Mutating a helical minibinder against the RapGH repressor

The target is the RapGH repressor from Clostridium, possibly a single domain of it: MDNNIGNNIRKLRIEKNFTQQQLATKSNVSLSALNKYERGERIPKIDTIEKLATALNVQIDYILGYSNFKRFDSQIMQNDIVDLIQLTDNTDKDFAKLTRNIVDTMYLTINKFVRNKDIETLTIIHDLYRQIWQIKILKTNTDNSNLLDIDINTEKHNYEIHKKQINILLDKLYENNKTDTCK

The starting binder has 69 residues: SQEAYIEAFKKTMDEMKENLDKAIDAEDAAEAGDEEAKELSKYYYYRALENLLEILKLLLEIFRFSIER

Predicted complex (target, then binder):
């Protein structure tokens, strides 16, 4: 296994001018565990990598070694979207309609909350998308055992954690949309 | 035209990145003790969210050409 994860954590921590203690505190990870992660002596679980990515203000893909950028790369996403446009132009109309319906649903979901600056609701929606991404897309990206070797029992456990978080987020979303919920 | 919408999409993506980078810079300044940077960070995150709404609208028009082709 490439110990790229630990090296990425250490490099980002030093760039942020954090001691190991400061990063451990900010990420809610024990100092002992963080030390072992940075030295490549222990591989952090996905929920720990998420805590570290948040504390370091980078996308999780950068820590995992899938991206060379700790910030959003507009050009990479533009190229991916142009490729998607070409795919929809060259595929049957049902695929193009589905793709447009996904975009429409995304717009309808967030438009009102963005215009009203409803950050609380938008945060819940973001967290829901993050859970879905971690279950499906992140697992697909880690099917290459060279990057993150997770056995089936650990994978099932991680899925159950994400499922529980989704249920909590759905309850929050329901409660947050009630205008008279202050009582 | 679809090409005009794609060009606008690319521009808006670059604006969103610029606003997100400014929001991150302001957040780092706030963590270093600049209390005014907290509100500046929120401002740039809101600007980036407005860029995202425009991007979604541009994508709707772009994919409409794919359906109508």
């Amino acid at each position: 296994m490439d110990n790229n994860i630990g090296n990425n954590i250490r490099k980002l921590r030093i760039e942020k001018n954090f001691t190991q203690q400061q990063l451990a505190t900010k990420s809610n990870v024990s100092l002992s565990a963080l030390n072992k992660y940075e030295r490549g002596e222990r591989i952090p679980k996905i929920d720990t990598i998420e805590k570290l990515a948040t504390a370091l203000n980078v996308q999780i893909d950068y820590i995992l070694g899938y991206s060379n950028f700790k910030r959003f790369d507009s050009q990479i996403m533009q190229n991916d979207i142009v490729d998607l446009i070409q795919l929809t132009d060259n595929t049957d109309k049902d695929f193009a309609k589905l793709t447009r319906n996904i975009v429409d649903t995304m717009y309808l979901t967030i438009n009102k909350f963005v215009r009203n600056k409803d950050i609380e609701t938008l945060t819940i929606i973001h967290d829901l998308y993050r859970q879905i991404w971690q279950i499906k897309i992140l697992k697909t990206n880690t099917d290459n055992s060279n990057l993150l070797d997770i056995d089936i029992n650990t994978e099932k456990h991680n899925y159950e954690i994400h499922k529980k978080q989704i249920n909590i987020l759905l309850d929050k979303l329901y409660e947050n949309n009630k205008t008279d919920t202050c009582k | 035209s679809q090409e005009a919408y794609i060009e606008a999409f690319k521009k808006t993506m670059d604006e969103m990145k610029e606003n997100l980078d400014k929001a991150i810079d302001a957040e780092d300044a706030a963590e270093a003790g600049d209390e005014e940077a907290k509100e500046l960070s929120k401002y740039y995150y809101y600007r980036a969210l407005e860029n995202l709404l425009e991007i979604l609208k541009l994508l709707l028009e772009i994919f409409r050409f794919s359906i109508e082709r």

The site is mostly helical. Binder helix 1 runs along target Arg71, Phe72, Ser74 and Gln78, while helix 2 covers a largely hydrophobic stretch including target Ile85, Val103, Tyr107, Ile110 and Val114, bordered by charged residues. All structures and binding effects here come from evaluating computer models, not from measurement.

1. The first variant combines Tyr46Phe and Phe63Leu. Tyr46 rests on target Lys117 and Ile119, and Phe63 sits among target Leu84, Ile85, Thr88, Thr99, Arg100 and Val103. The pair is predicted to impair binding severely, and the starting binder remains the working design. No reliable pose emerges. Leucine may underfill the space around position 63, but this variant cannot separate the two mutations.

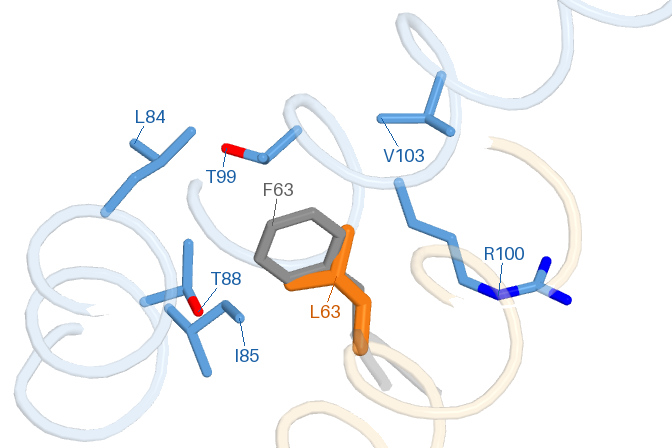
Phe63Leu, with the old side chain in gray, the new in orange, and target Leu84, Ile85, Thr88, Thr99, Arg100 and Val103 in blue. In every panel, a dashed line is a polar contact in that particular model; some don't hold up in repeat predictions, and the text doesn't count them.

2. Next come Ile24Leu and Leu59Val. Ile24 lies against target Asn57 and Arg71, while Leu59 only grazes target Ile81 and Val103. Predicted affinity is badly compromised, and both are dropped. The binder has no convincing placement. Valine is less comfortable in a helix than leucine, but the contacts do not explain so large a loss.

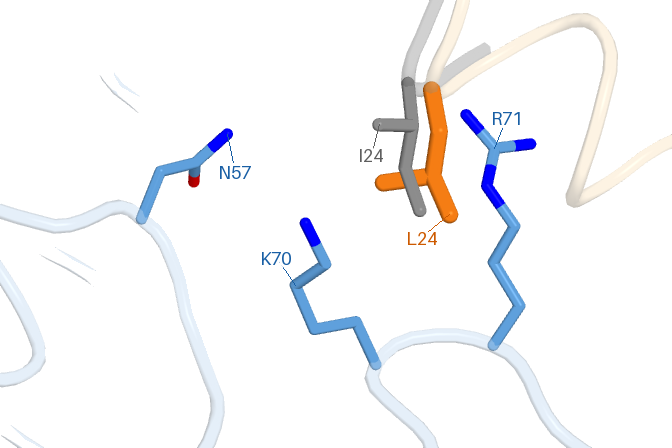
Ile24Leu with target Asn57, Lys70 and Arg71.

3. This variant carries Leu60Tyr and Ser66Lys. Leu60 touches target Arg100, Val103 and Asp104, with a backbone hydrogen bond to Arg100; Ser66 hydrogen-bonds to target Thr88 and Asp89. The modelled interface is likely worse than the working design's, so neither stays. Tyr60 loses Val103 and the backbone bond, and Lys66 finds no stable partner. Either loss of polar anchoring could be responsible.

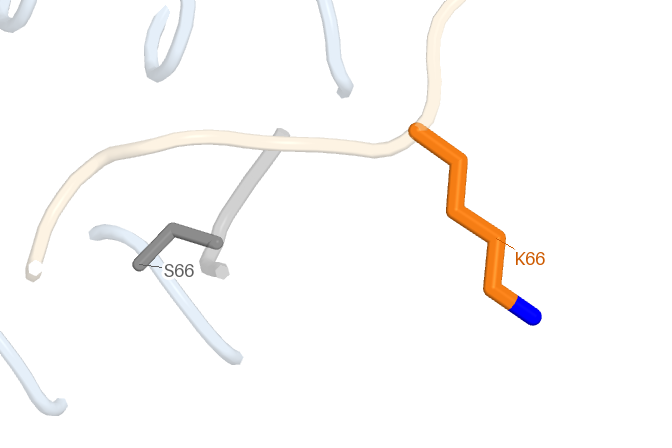
Ser66Lys, with the old binder overlaid on the new pose and no target residue near enough to draw.

4. Tyr46Phe returns, now with Glu50Asp. Tyr46 contacts target Lys117 and Ile119, and Glu50 just brushes target Val114. The result is a predicted improvement, and both mutations enter the working design. Phe46 keeps the same neighbors, while Asp50 forms a salt bridge with target Arg115. That bridge may help, though neither mutation is tested alone. Since Phe46 is tolerated here, Phe63Leu becomes the likelier cause of the loss in variant 1.

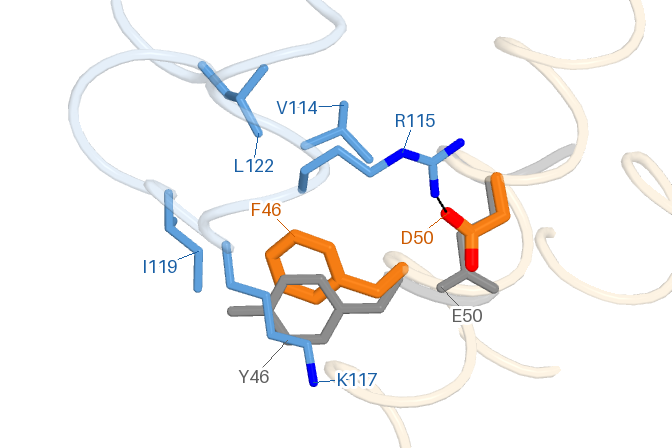
Tyr46Phe and Glu50Asp with target Val114, Arg115, Lys117, Ile119 and Leu122.

5. Leu60Ser changes the leucine lying against target Arg100, Val103 and Asp104. It is predicted to improve binding and is carried forward. Ser60 keeps the backbone bond to Arg100 and adds hydrogen bonds to both Arg100 and Asp104. Binder Arg64 also settles against Arg100, despite their like charges. A small hydroxyl side chain seems to suit this charged pair better than leucine; the bulky tyrosine of variant 3 made no such bonds.

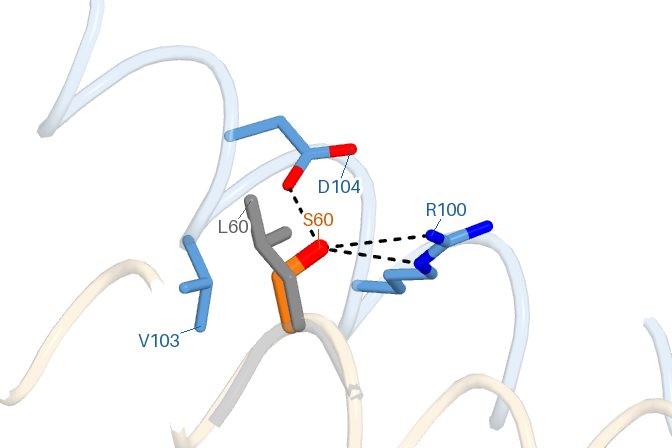
Leu60Ser with target Arg100, Val103 and Asp104.

6. Ile24Trp is paired with Leu59Lys. In the working design, Ile24 touches target Lys70 and Arg71, and Leu59 meets target Val103. Expected affinity falls sharply, and the variant is set aside. It yields no dependable pose. Tryptophan may crowd the target loop, or lysine may put a charge in a nonpolar spot. As in variant 2, the two positions cannot be disentangled.

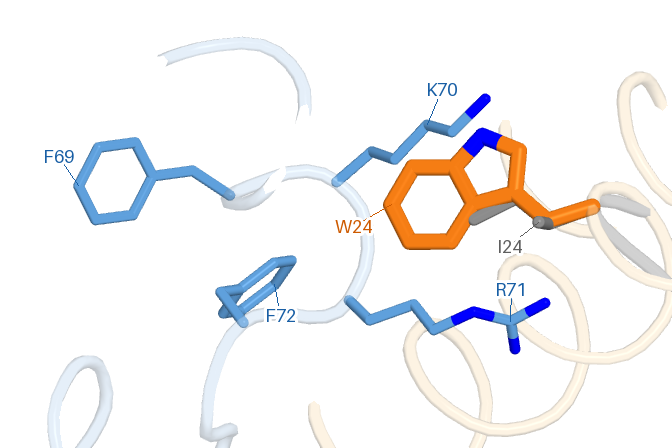
Ile24Trp overlaid on the earlier design's pose, with target Phe69, Lys70, Arg71 and Phe72.

7. Glu27Lys reverses the charge of a residue that hardly reaches target Lys70. The computed interface is about as good as that of the working design, which stays unchanged. Lys27 makes no persistent target contact, although binder Phe46 picks up target Leu122. Position 27 seems too peripheral for its charge to matter much.

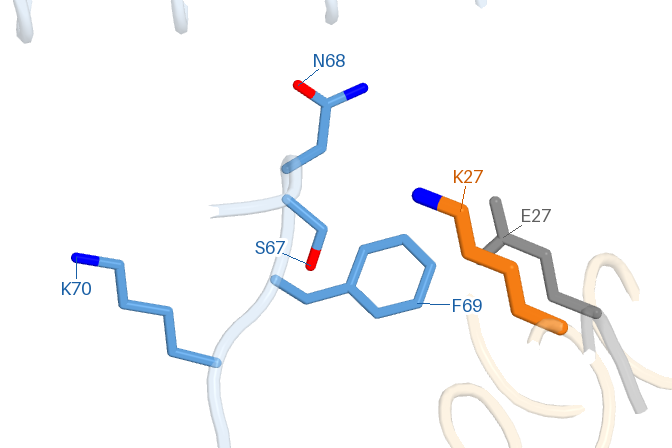
Glu27Lys with target Ser67, Asn68, Phe69 and Lys70.

8. Phe63His replaces the ring enclosed by target Leu84, Ile85, Thr88, Thr99, Arg100 and Val103. This is a large predicted step back, and Phe63 stays. Histidine loses Leu84 and Val103, and binder Ser66 loses its hydrogen bond to target Thr88. With the position now tested alone, it appears that a smaller, polar ring cannot satisfy the hydrophobic part of this pocket.

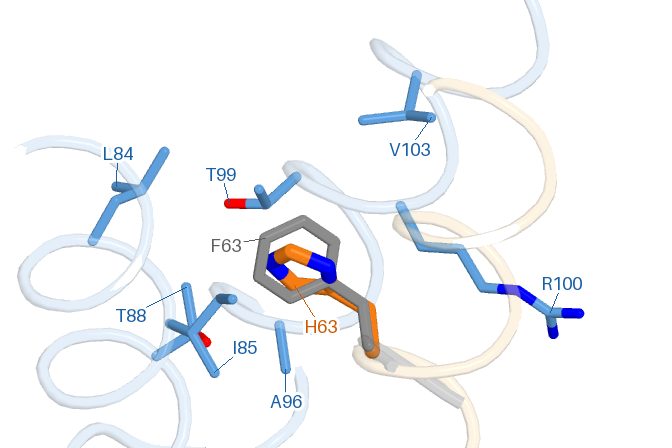
Phe63His with target Leu84, Ile85, Thr88, Ala96, Thr99, Arg100 and Val103.

9. Leu49Lys and Leu56Arg both alter helix 2, where Leu49 covers target Val114 and Leu56 covers target Val103, Met106 and Tyr107. Together they are expected to do severe harm to binding, and both leucines are retained. The model gives no trustworthy complex. Burying charges against this nonpolar surface would be costly, though either mutation might account for the result.

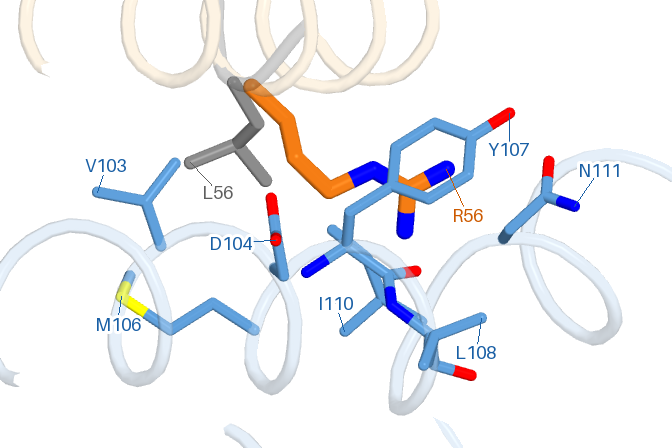
Leu56Arg overlaid on the earlier design's pose, with target residues including Val103, Met106, Tyr107 and Ile110.

10. Lys10Leu changes a residue that lies along target Gln78 and bonds to it through the backbone. Predicted affinity is compromised, so Lys10 stays. Leucine still touches Gln78 but loses the hydrogen bond. Binder Phe9, Met13 and Asp14 also lose contacts with target Gln78, Phe72 and Ser74, respectively. A new salt bridge from binder Asp28 to target Lys70 apparently cannot offset what looks like a shift in helix 1.

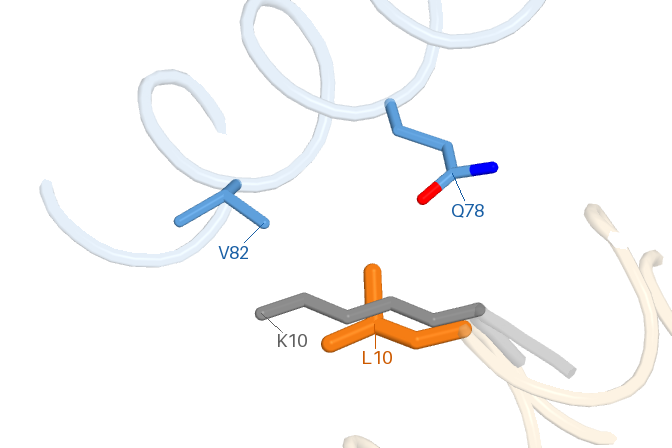
Lys10Leu with target Gln78 and Val82.

11. Gln2Lys is combined with Glu27Lys. Gln2 sits at the edge of target Ile85 and Asp89, and Glu27 at the edge of target Lys70. The modelled interface is likely better than the working design's, and both mutations are adopted. Lys2 forms a salt bridge with Asp89, whereas Lys27 only skims target Asn68 and Phe69. Binder Tyr45 gains Phe69, and binder Ile6 loses Ile85. Because Glu27Lys alone made little difference, the Lys2 bridge is the more plausible source of the gain.

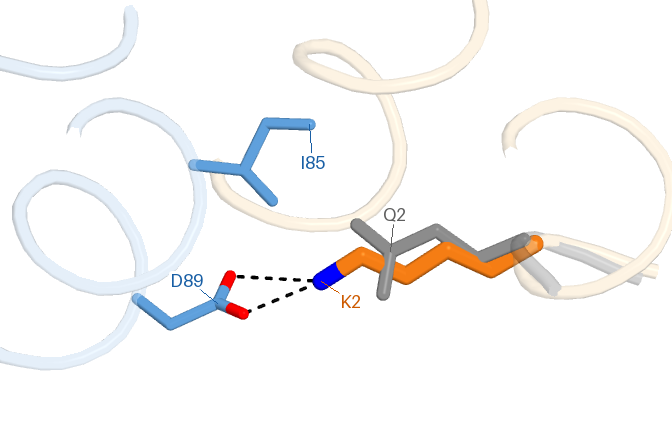
Gln2Lys with target Ile85 and Asp89.

12. Lys10Arg and Phe63Asn change the residue beside target Gln78 and the ring in the pocket between target Ile85 and Val103. The prediction is a large regression, and neither is kept. Arg10 preserves the backbone bond and adds hydrogen bonds to target Gln78 and Asn79, but Asn63 touches only target Arg100, and binder Ser66 again loses its bond to target Thr88. Given the histidine result, the vacated pocket is the likely cause, and it may mask any benefit from arginine.

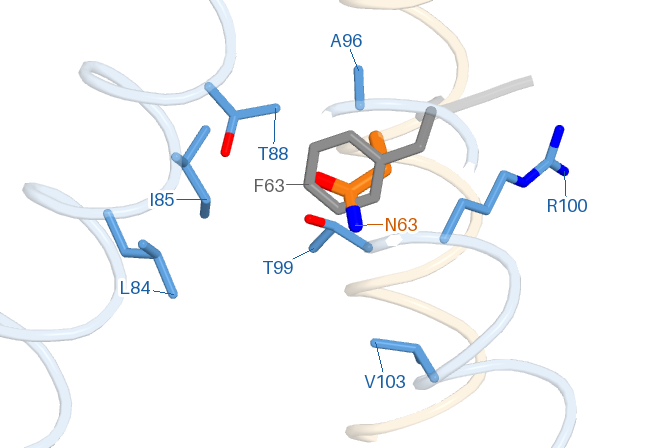
Phe63Asn with target Leu84, Ile85, Thr88, Ala96, Thr99, Arg100 and Val103.

13. Met13Tyr replaces a side chain nestled against target Phe72, Met77 and Gln78. It is predicted to weaken binding, and the methionine is kept. Tyrosine holds those neighbors and adds target Ser74, yet binder Leu20, Ile24 and Tyr45 lose their contacts with target Phe72, Lys70 and Phe69, respectively. The rigid ring may push the binder off this loop, where flexible methionine can adapt.

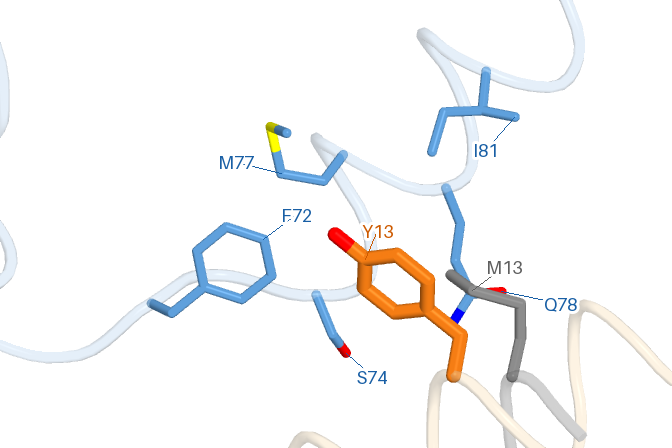
Met13Tyr with target Phe72, Ser74, Met77, Gln78 and Ile81.

14. Ile24Ala comes with Ser66Leu. Ile24 now contacts target Phe69, Lys70 and Arg71, while Ser66 hydrogen-bonds to target Thr88 and Asp89. Computed affinity declines, and the working design stands. Ala24 gives up Phe69 and Lys70 while making a backbone bond to target Asn57, and binder Asp21 loses its salt bridge to Arg71. Leu66 touches target Ile85, Thr88 and Asp89 but cannot replace the hydroxyl's bonds. Either mutation could explain the decline.

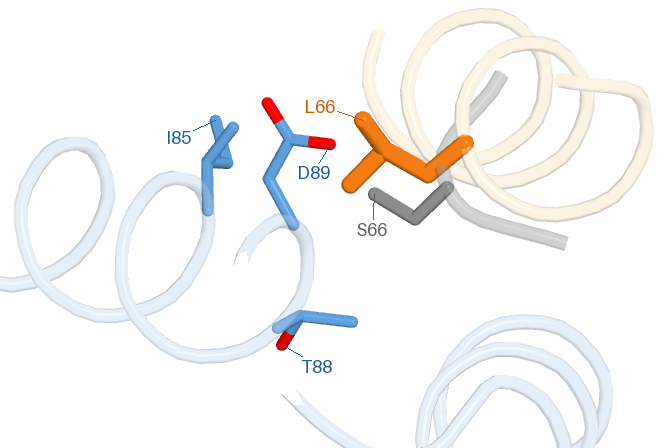
Ser66Leu, with the old binder overlaid on the new pose, beside target Ile85, Thr88 and Asp89.

15. This variant has Phe46Trp and Leu56Pro. Phe46 lies on target Lys117 and Ile119, and Leu56 on target Val103, Met106 and Tyr107. The modelled interface is likely far worse than the working design's, so both are discarded. Trp46 extends to target Leu122, but Pro56 keeps only Tyr107, and binder Leu49 loses target Val114. Proline tends to distort helices and is the stronger suspect, although tryptophan is not tested alone.

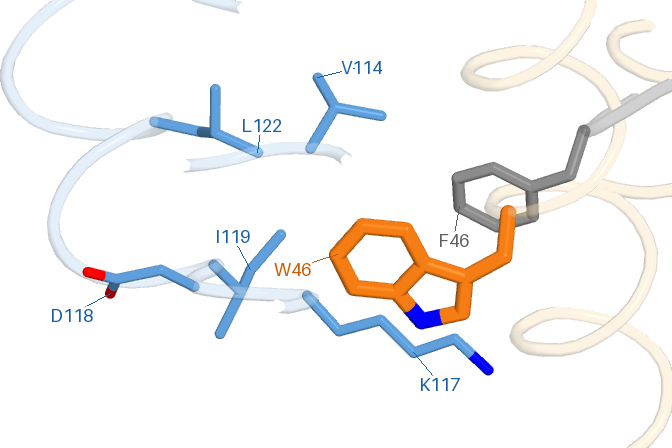
Phe46Trp with target Val114, Lys117, Asp118, Ile119 and Leu122.

The best design overall is variant 11, carrying Gln2Lys, Glu27Lys, Tyr46Phe, Glu50Asp and Leu60Ser. It is predicted to bind far better than the starting binder, with a confidently modelled interface. Its sequence is: SKEAYIEAFKKTMDEMKENLDKAIDAKDAAEAGDEEAKELSKYYYFRALDNLLEILKLLSEIFRFSIER

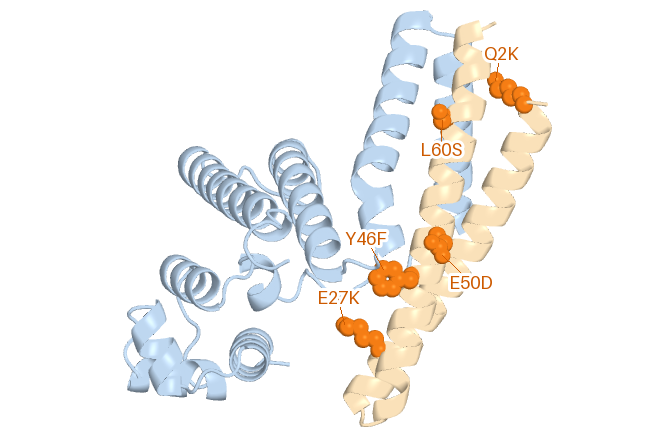
The final complex, with the target pale blue, the binder pale orange and the mutated side chains as orange spheres.

For this target, the predictions favor a hydrophobic face on binder helix 2. The clearest requirement is a large nonpolar ring, Phe63, in the pocket lined by target Leu84, Ile85 and Val103. Binder leucines 49, 52, 53, 56 and 59 cover the adjoining surface from target Val103 to Val114, with Phe46 at the far end. On helix 1, the models prefer flexible Met13 against target Phe72 and Met77, and Lys10 over leucine beside target Gln78. Ile24 seems worth keeping, although it is never mutated alone.

Around that core, the predictions favor matched polar partners: binder Ser60 for target Arg100 and Asp104, Ser66 for target Thr88 and Asp89, and Lys2 for target Asp89. Binder Asp21 and Asp25 pair with target Arg71. Asp50 is less certain, since its bridge to target Arg115 is not evident in the final model, and the charge at binder position 27 seems to matter little. The models argue against smaller or polar residues at binder position 63 and tyrosine at 13. On the less direct evidence of paired mutations, they also discourage charges or proline among the helix 2 leucines, and long side chains in place of the two serines.